Mutational analysis of a minibinder against FliA

The target is the flagellar biosynthesis protein FliA, and the sequence used may represent one domain of it. The site is an elongated, mostly helical surface with an adjoining loop, where hydrophobic side chains lie among polar and charged ones.

Target sequence: MTAKEYLRQAYRLNERINSHIEELENLRDLSTRIQGVSYGEHIPSPNRPTDAPFTKVLFKIMDYQEKINHEIDTLVDLKAEMEDAIEKLFNVDERLLLRYRYLDNHSWEEIGVLLNASVRTVHRIHSSALQNFSVPE

Starting 67-residue binder: SLAEFLKEIYEEYPDYFDDEEKEWMEYYFDELEEAIKNGASRFDIFFIERKIIKVLAKAFMRELAQQ

Folding the sequences together gives this model.
Amino acid sequence: MTAKEYLRQAYRLNERINSHIEELENLRDLSTRIQGVSYGEHIPSPNRPTDAPFTKVLFKIMDYQEKINHEIDTLVDLKAEMEDAIEKLFNVDERLLLRYRYLDNHSWEEIGVLLNASVRTVHRIHSSALQNFSVPE
Amino acid sequence: SLAEFLKEIYEEYPDYFDDEEKEWMEYYFDELEEAIKNGASRFDIFFIERKIIKVLAKAFMRELAQQ
């Protein structure tokens, strides 16, 4: 696995998690699965828990959240490993750039502002950082 | 939205929750409302909603067991 492939794993996983959370928040996937229950203002009523249409839906939401939570735990573990690997670089600008890019998900322009460097210099530092980076495992 | 969906469930089934659970739910919904208003991250909102969903699931499971 190349340094760039290793370092992009956190970014890819982060974007996947954001996409899954957005789907959950917008109820797009849930409304497909709970059709006829949540589209109306009329929720069947009531006083009888076994008849409550929300019980099945609630447990499906809970299952989906547990999958997302597992993905988040994986991301936290991966970022901790990445921080340790980045810290092994001797060059301060290389360490900062990799953190900004792959842990904090900054654009190249934002990194230029943070490092007080041109975008050309940012790309040069990035190339050097990848060359010097040791992929864990 | 999931936040609106959860609030609707809580408001429709108030008798499912004991007094302690109602206190937690009121606190969590206030926290959620404030987080959304302030543009908190999707992760922060996700974790607040997860707390709400755990209380809801526990209350609904308890009501099922009493059937």

All structures and effects on binding are computational predictions, not measurements. Each mutant is made from and compared with the working design, the best so far.

1. Phe46Tyr with Phe60Asn is predicted to be beneficial. Both positions lie in binder helix 3. Tyr46 keeps the ring against target Ile21, Gln65, Ile68 and Ile72, reaches Leu24, and adds hydrogen bonds to Asn69 and the Gln65 backbone. Where Phe60 only grazes the target, Asn60 rests against its Phe54, Thr55 and Leu58 and hydrogen bonds to Thr55. Either closer fit could contribute, and both mutations enter the working design.

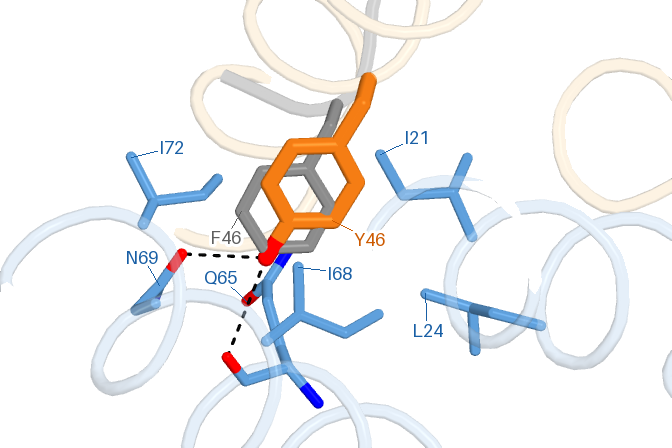
Phe46Tyr beside target Ile21, Gln65, Asn69 and Ile72, with the old side chain gray, the new one orange and target residues blue. Only one of the repeated predictions is pictured each time, with dashes for its possible hydrogen bonds; the description keeps to bonds found in a majority of the models.

2. Glu12Met with Asn60Ser is predicted to be neutral. Position 12, in binder helix 1, has no stable target contact in either form. The shorter Ser60 keeps target Phe54 but loses Leu58 and the bond to Thr55, suggesting that this bond is dispensable. Neither mutation is kept.

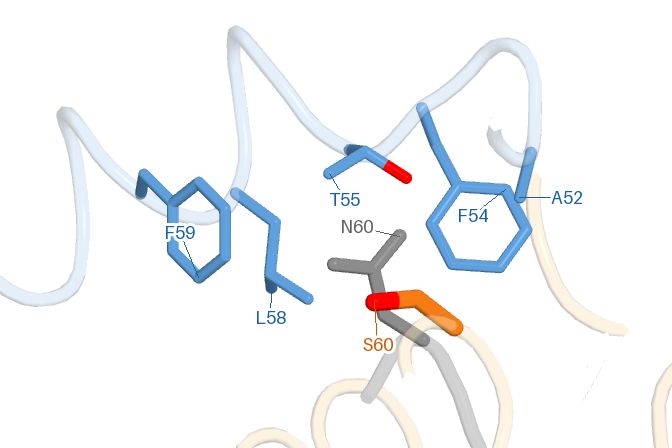
Asn60Ser beside target Phe54, Thr55 and Leu58.

3. With Phe5Leu and Phe47Asn, computed binding goes down. In binder helix 1, Phe5 lies against target Arg33, Val57 and Ile61, whereas leucine only brushes the last two. In helix 3, Asn47 loses the contact with target Ile72. Reduced hydrophobic coverage is the likely cost, and the pair is discarded.

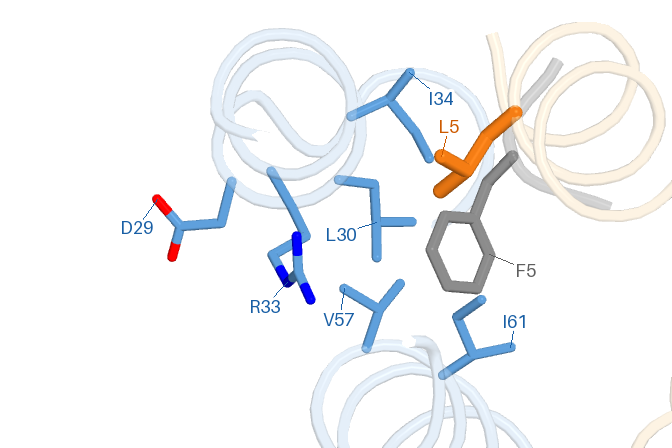
Phe5Leu near target Arg33, Val57 and Ile61.

4. Phe5Met with Tyr46Leu is predicted to be strongly deleterious. The mutant cannot be placed reliably on the target, so its contacts are unknown. It removes two well-packed rings, one at target Val57 and Ile61 and one between Ile21 and Ile72, which may leave both binder helices poorly anchored. The working design stands.

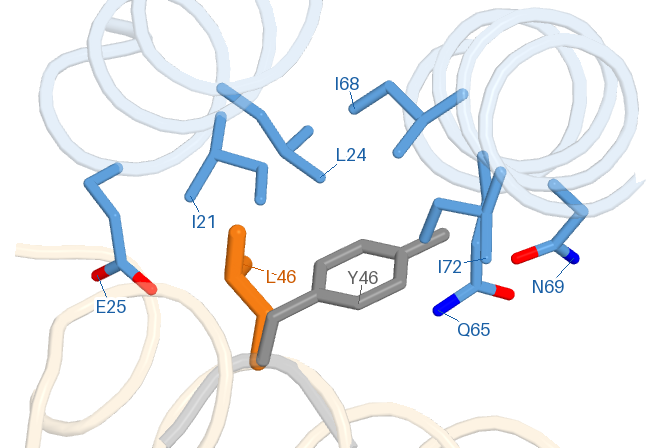
Tyr46Leu, overlaid on the earlier pose, with target Ile21, Gln65 and Ile72.

5. The Ala3Gly and Tyr16Ala mutant is inferior by the score. Binder position 3 skims target Glu25 in both forms, while shortening the loop residue Tyr16 removes packing against target Ala52, Pro53 and Phe54. That loss is a plausible cause, although glycine may also loosen helix 1. Both are dropped.

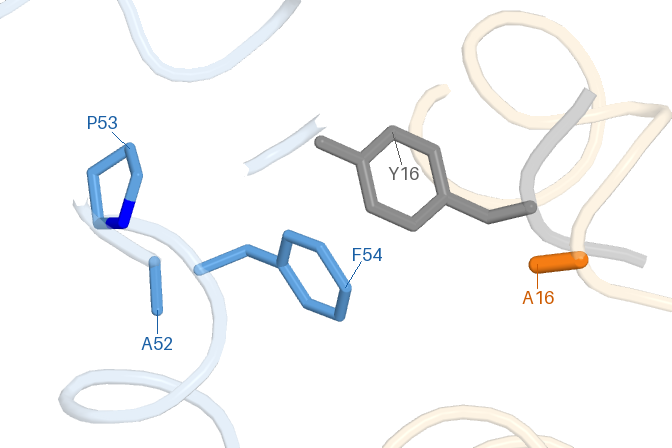
Tyr16Ala opposite target Ala52, Pro53 and Phe54.

6. Arg42Gln with Glu49Ala leaves computed binding about level. In binder helix 3, Gln42 gives up arginine's salt bridge to target Glu22 and most of its contact with Ile21. Ala49 removes a negative charge close to target Glu25. The effects may cancel, or both may be small. Neither mutation is retained.

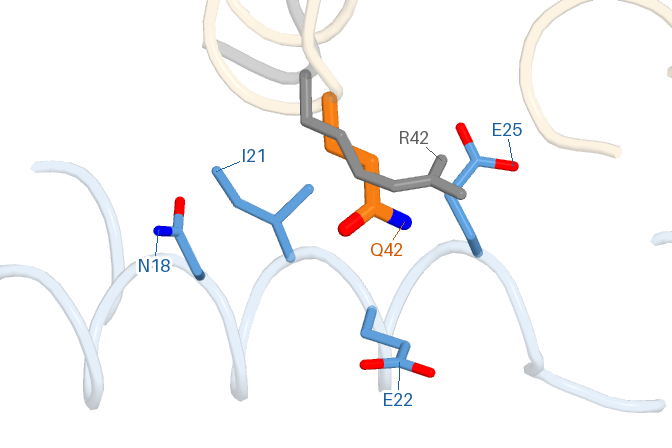
Arg42Gln near target Asn18, Ile21 and Glu22.

7. Phe43Asn with Ile53His is predicted to be very harmful. In the working design, these helix 3 residues cover target Ile17, Asn18, Ile21 and Ile72 (from position 43) and Gln65 (from position 53). Polar replacements may suit this largely nonpolar surface poorly, but the mutant yields no trustworthy bound structure to inspect. It is discarded.

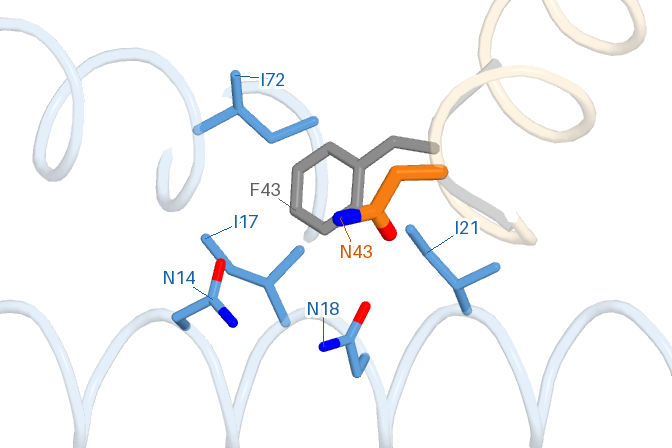
Phe43Asn, overlaid on the earlier pose, with target Ile17, Ile21 and Ile72.

8. With Arg42Lys and Phe43Ile, computed binding goes up. Lys42 keeps target Ile21 and gains Asn18 but lacks the salt bridge to Glu22. Ile43 remains hydrophobic yet retains only target Ile17 among the ring's partners. These reduced contacts do not explain the gain. Both mutations join the working design.

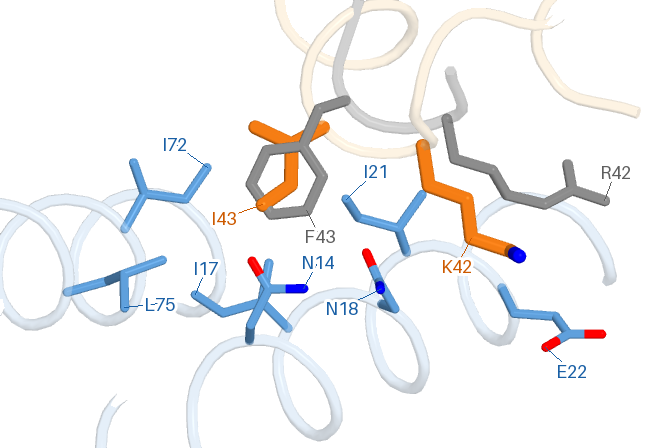
Phe43Ile and Arg42Lys with target Ile17, Asn18, Ile21 and Glu22.

9. Tyr13Asn with Tyr46Phe is predicted to be deleterious. In the binder loop, Asn13 keeps target Phe54 but loses Pro53. Phe46 preserves most of tyrosine's packing without its hydrogen bonds to target Gln65 and Asn69. Aromatic rings stack well on proline, so the loop change may matter, though this pair alone cannot assign the cost. Neither is kept.

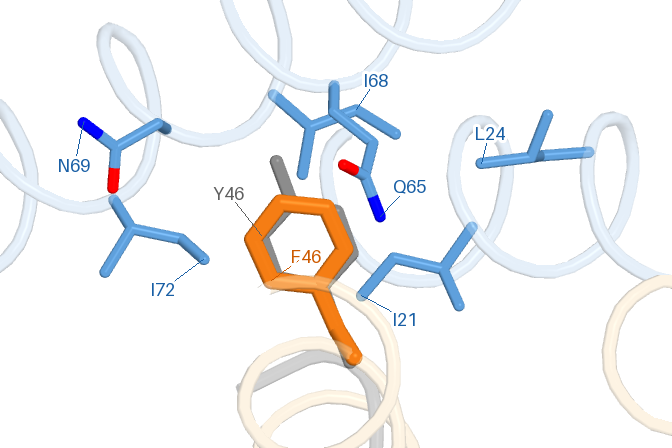
Tyr46Phe among target Ile21, Gln65, Asn69 and Ile72.

10. Tyr46Phe with Lys54Met is predicted to be harmless. Phe46 again lacks the hydrogen bonds, and binder position 54, in helix 3, makes no lasting target contact before or after. The hydroxyl therefore appears dispensable, which points to Tyr13Asn as the likelier liability in mutant 9. The working design is unchanged.

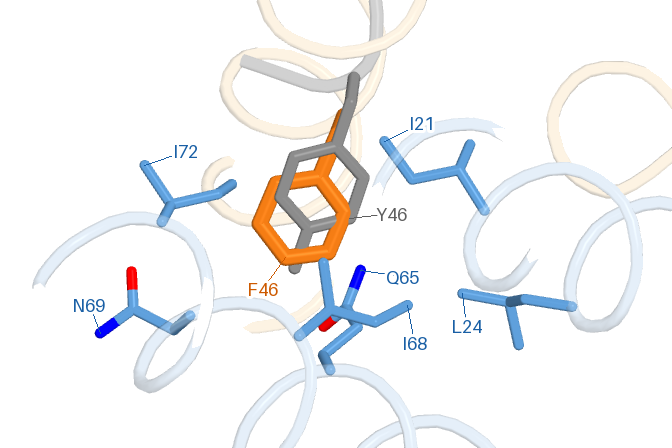
Tyr46Phe with target Leu24, Gln65, Ile68 and Asn69.

11. The Glu12Leu and Glu49Lys mutant is roughly equivalent by the score. Leu12 gains a contact with target Gln35, and Lys49 turns the like-charge pairing with target Glu25 into a salt bridge. Such bridges often yield little where water competes for the charges, as may happen here. Neither mutation is carried forward.

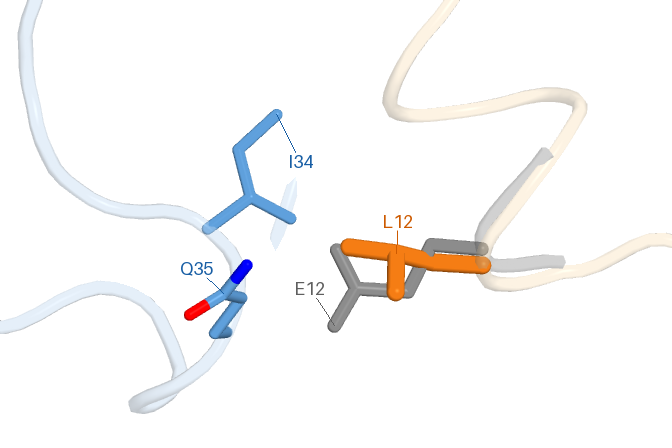
Glu12Leu beside target Ile34 and Gln35.

12. Glu8Gln with Ile53Met is predicted to be neutral. Binder position 8, in helix 1, still has no persistent partner. Ile53 contacts target Gln65, and the longer methionine also reaches Leu58 and Ile61, while binder Ala57 loses target Met62. The extra reach brings no evident net benefit, and the pair is set aside.

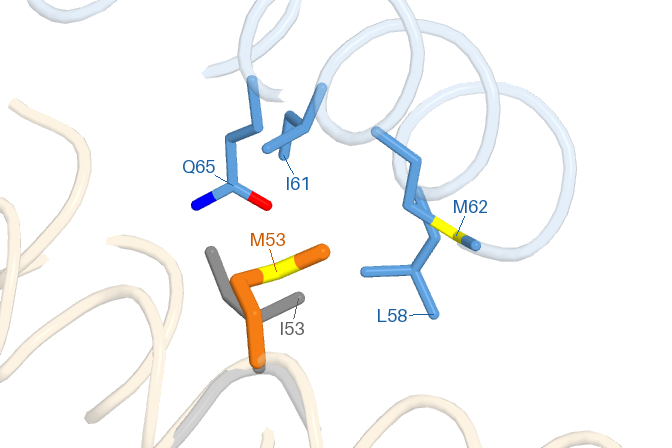
Ile53Met near target Leu58, Ile61, Met62 and Gln65.

13. With Leu2Trp and Tyr13Leu, computed binding goes down sharply. Leu2, at the start of binder helix 1, fits against target Leu24, Leu30 and Ile61 and hydrogen bonds through its backbone to Glu25. Trp2 contacts only target Glu25 and Ile61, without that bond. Leu13 retains target Pro53 and Phe54. Tryptophan may be too bulky here, although losing the ring at 13 could also contribute. Both are dropped.

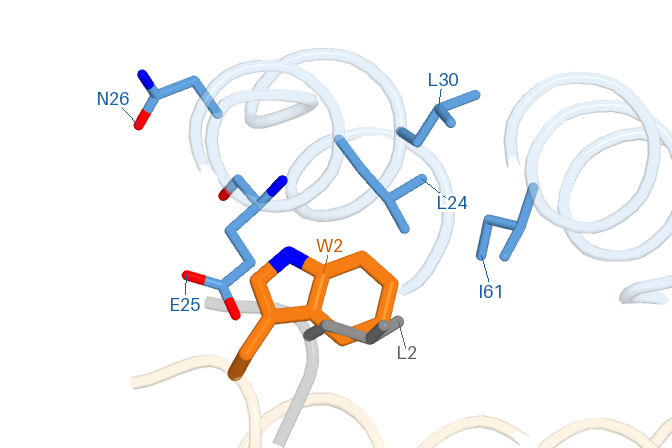
Leu2Trp with target Leu24, Glu25, Leu30 and Ile61.

14. Phe5Tyr with Ile43Leu is predicted to be harmless. Tyr5 keeps target Leu30, Val57 and Ile61 and exchanges Arg33 for Ile34. Leu43 contacts target Ile72 in place of Ile17. Preserving aromatic character at 5 and aliphatic character at 43 probably accounts for the tolerance. The working design stands.

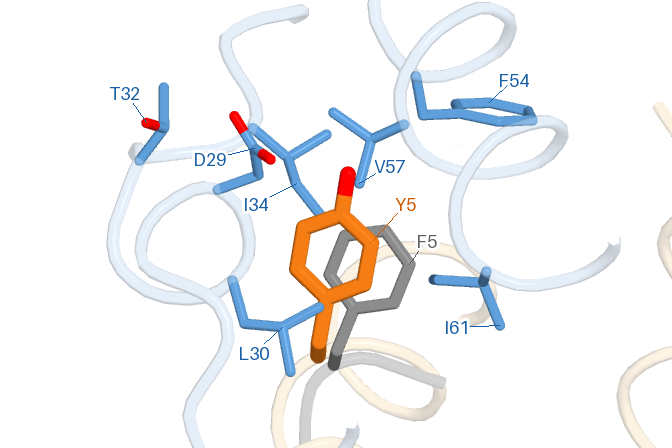
Phe5Tyr among target Leu30, Ile34, Val57 and Ile61.

15. After Glu8Trp and Lys42Ile, computed binding is essentially unchanged. Trp8 reaches target Arg33, which glutamate does not. Ile42 keeps lysine's contacts with target Asn18 and Ile21 and adds Glu22, suggesting that binder position 42 needs no positive charge. Neither mutation is adopted.

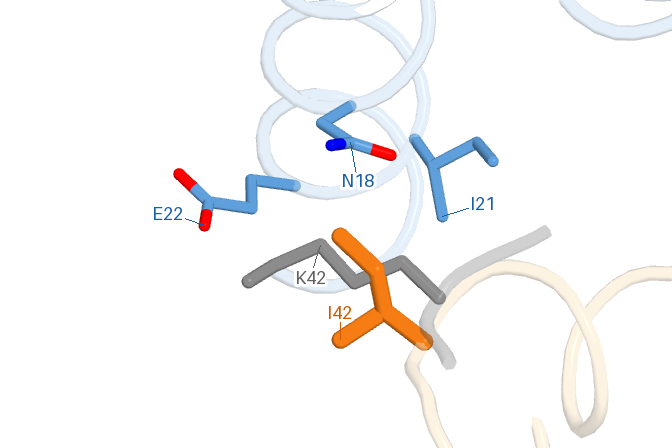
Lys42Ile beside target Asn18, Ile21 and Glu22.

16. Phe5Trp with Glu8His is predicted to be neutral. Trp5 retains target Leu30, Val57 and Ile61, loses Arg33, and extends to Phe54 and Leu58. His8 picks up target Thr32. This hydrophobic patch seems to accommodate a larger ring without rewarding it, and the pair is not kept.

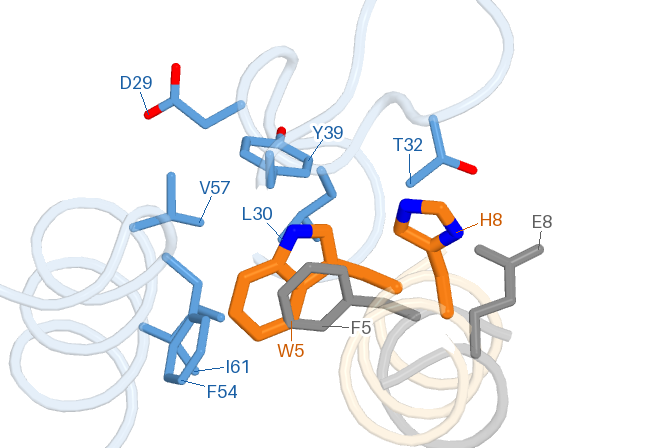
Phe5Trp and Glu8His with target Leu30, Thr32, Phe54 and Val57.

17. The Phe5Met and Leu56Gln mutant is far inferior by the score. Met5 keeps target Val57 but trades Leu30, Arg33 and Ile61 for Leu27 and Arg28. In binder helix 3, Gln56 keeps target Leu58 and loses Phe54. Hydrophobic packing probably suffers at both positions, and their shares cannot be separated. The mutant is discarded.

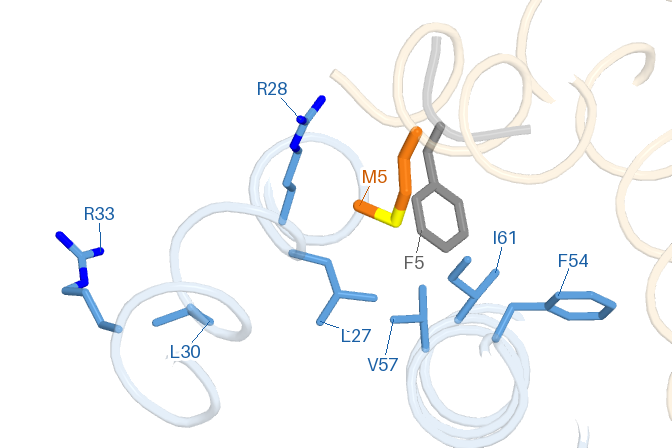
Phe5Met near target Leu27, Arg28, Val57 and Ile61.

18. Glu8Arg with Phe47Glu has little effect on computed binding. Arg8 gains a hydrogen bond to the backbone of target Leu30, while Glu47 keeps only a trace of the ring's contact with target Ile72. Either Phe47 contributes little or the new bond offsets its loss. The first reading would implicate Phe5Leu in mutant 3. Neither mutation is retained.

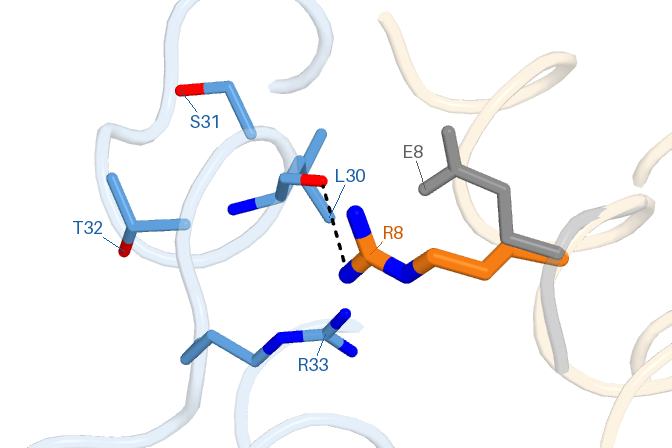
Glu8Arg beside target Leu30, Ser31, Thr32 and Arg33.

19. Tyr16Trp with Lys42Trp is predicted to be strongly deleterious. Trp16 keeps target Phe54 but loses Ala52, and Trp42 leaves target Asn18 to lie against Ile21, Glu22 and Glu25. The binder shifts, separating its Leu2 and Phe5 from target Leu30 and its Tyr13 from target Pro53. Added bulk at either position may force this displacement. Both are dropped.

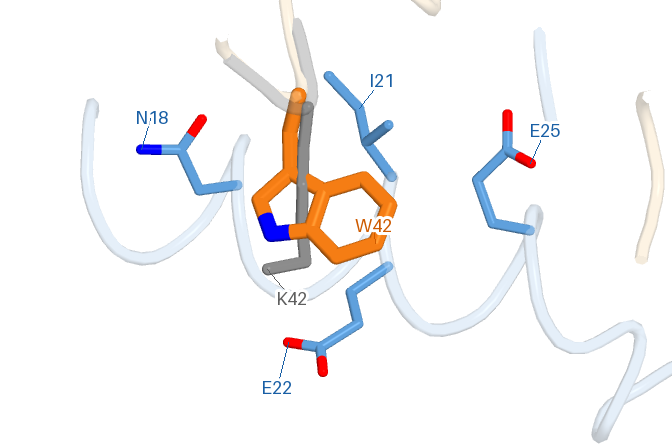
Lys42Trp, with the earlier binder overlaid on the new pose, near target Asn18, Ile21, Glu22 and Glu25.

The best design overall is mutant 8, which carries Arg42Lys, Phe43Ile, Phe46Tyr and Phe60Asn. It is far superior to the starting design by the score, and its interface is predicted with confidence.

Final sequence: SLAEFLKEIYEEYPDYFDDEEKEWMEYYFDELEEAIKNGASKIDIYFIERKIIKVLAKANMRELAQQ

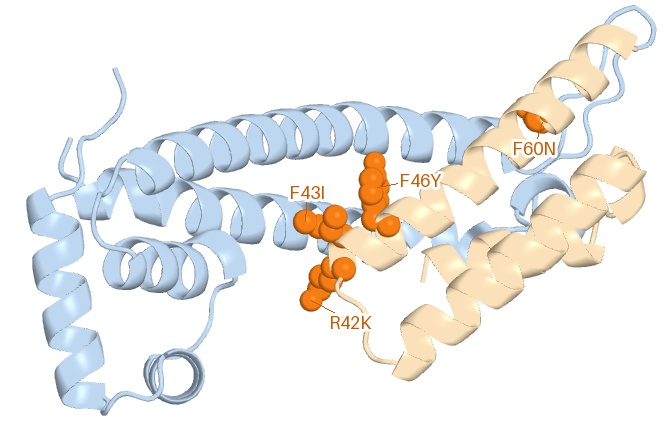
The final complex, with the target pale blue, the binder pale orange and side chains that differ from the start as orange spheres.

The predictions favor a binder that covers the target's hydrophobic patches with side chains of matching size, although paired mutations make each positional preference an inference. In binder helix 1, they favor leucine at 2, against target Leu24, Leu30 and Ile61, and an aromatic residue at 5, over target Val57 and Ile61, where phenylalanine, tyrosine and tryptophan all serve. In the binder loop, they favor tyrosines at 13 and 16, against target Ala52, Pro53 and Phe54.

In binder helix 3, they favor tyrosine or phenylalanine at 46, amid target Ile21, Ile68 and Ile72, with isoleucine or leucine at 43, isoleucine or methionine at 53, and leucine at 56. A small polar residue suits position 60, and lysine or isoleucine suits 42. Binder positions 8, 12 and 49 tolerate varied chemistry, and added salt bridges or peripheral contacts bring no clear predicted gain. The changes to avoid, each seen in mutants with lower computed binding, are loss of the ring at 5, 13, 16 or 46, polar residues at 43, 53 or 56, and tryptophan at 2, 16 or 42.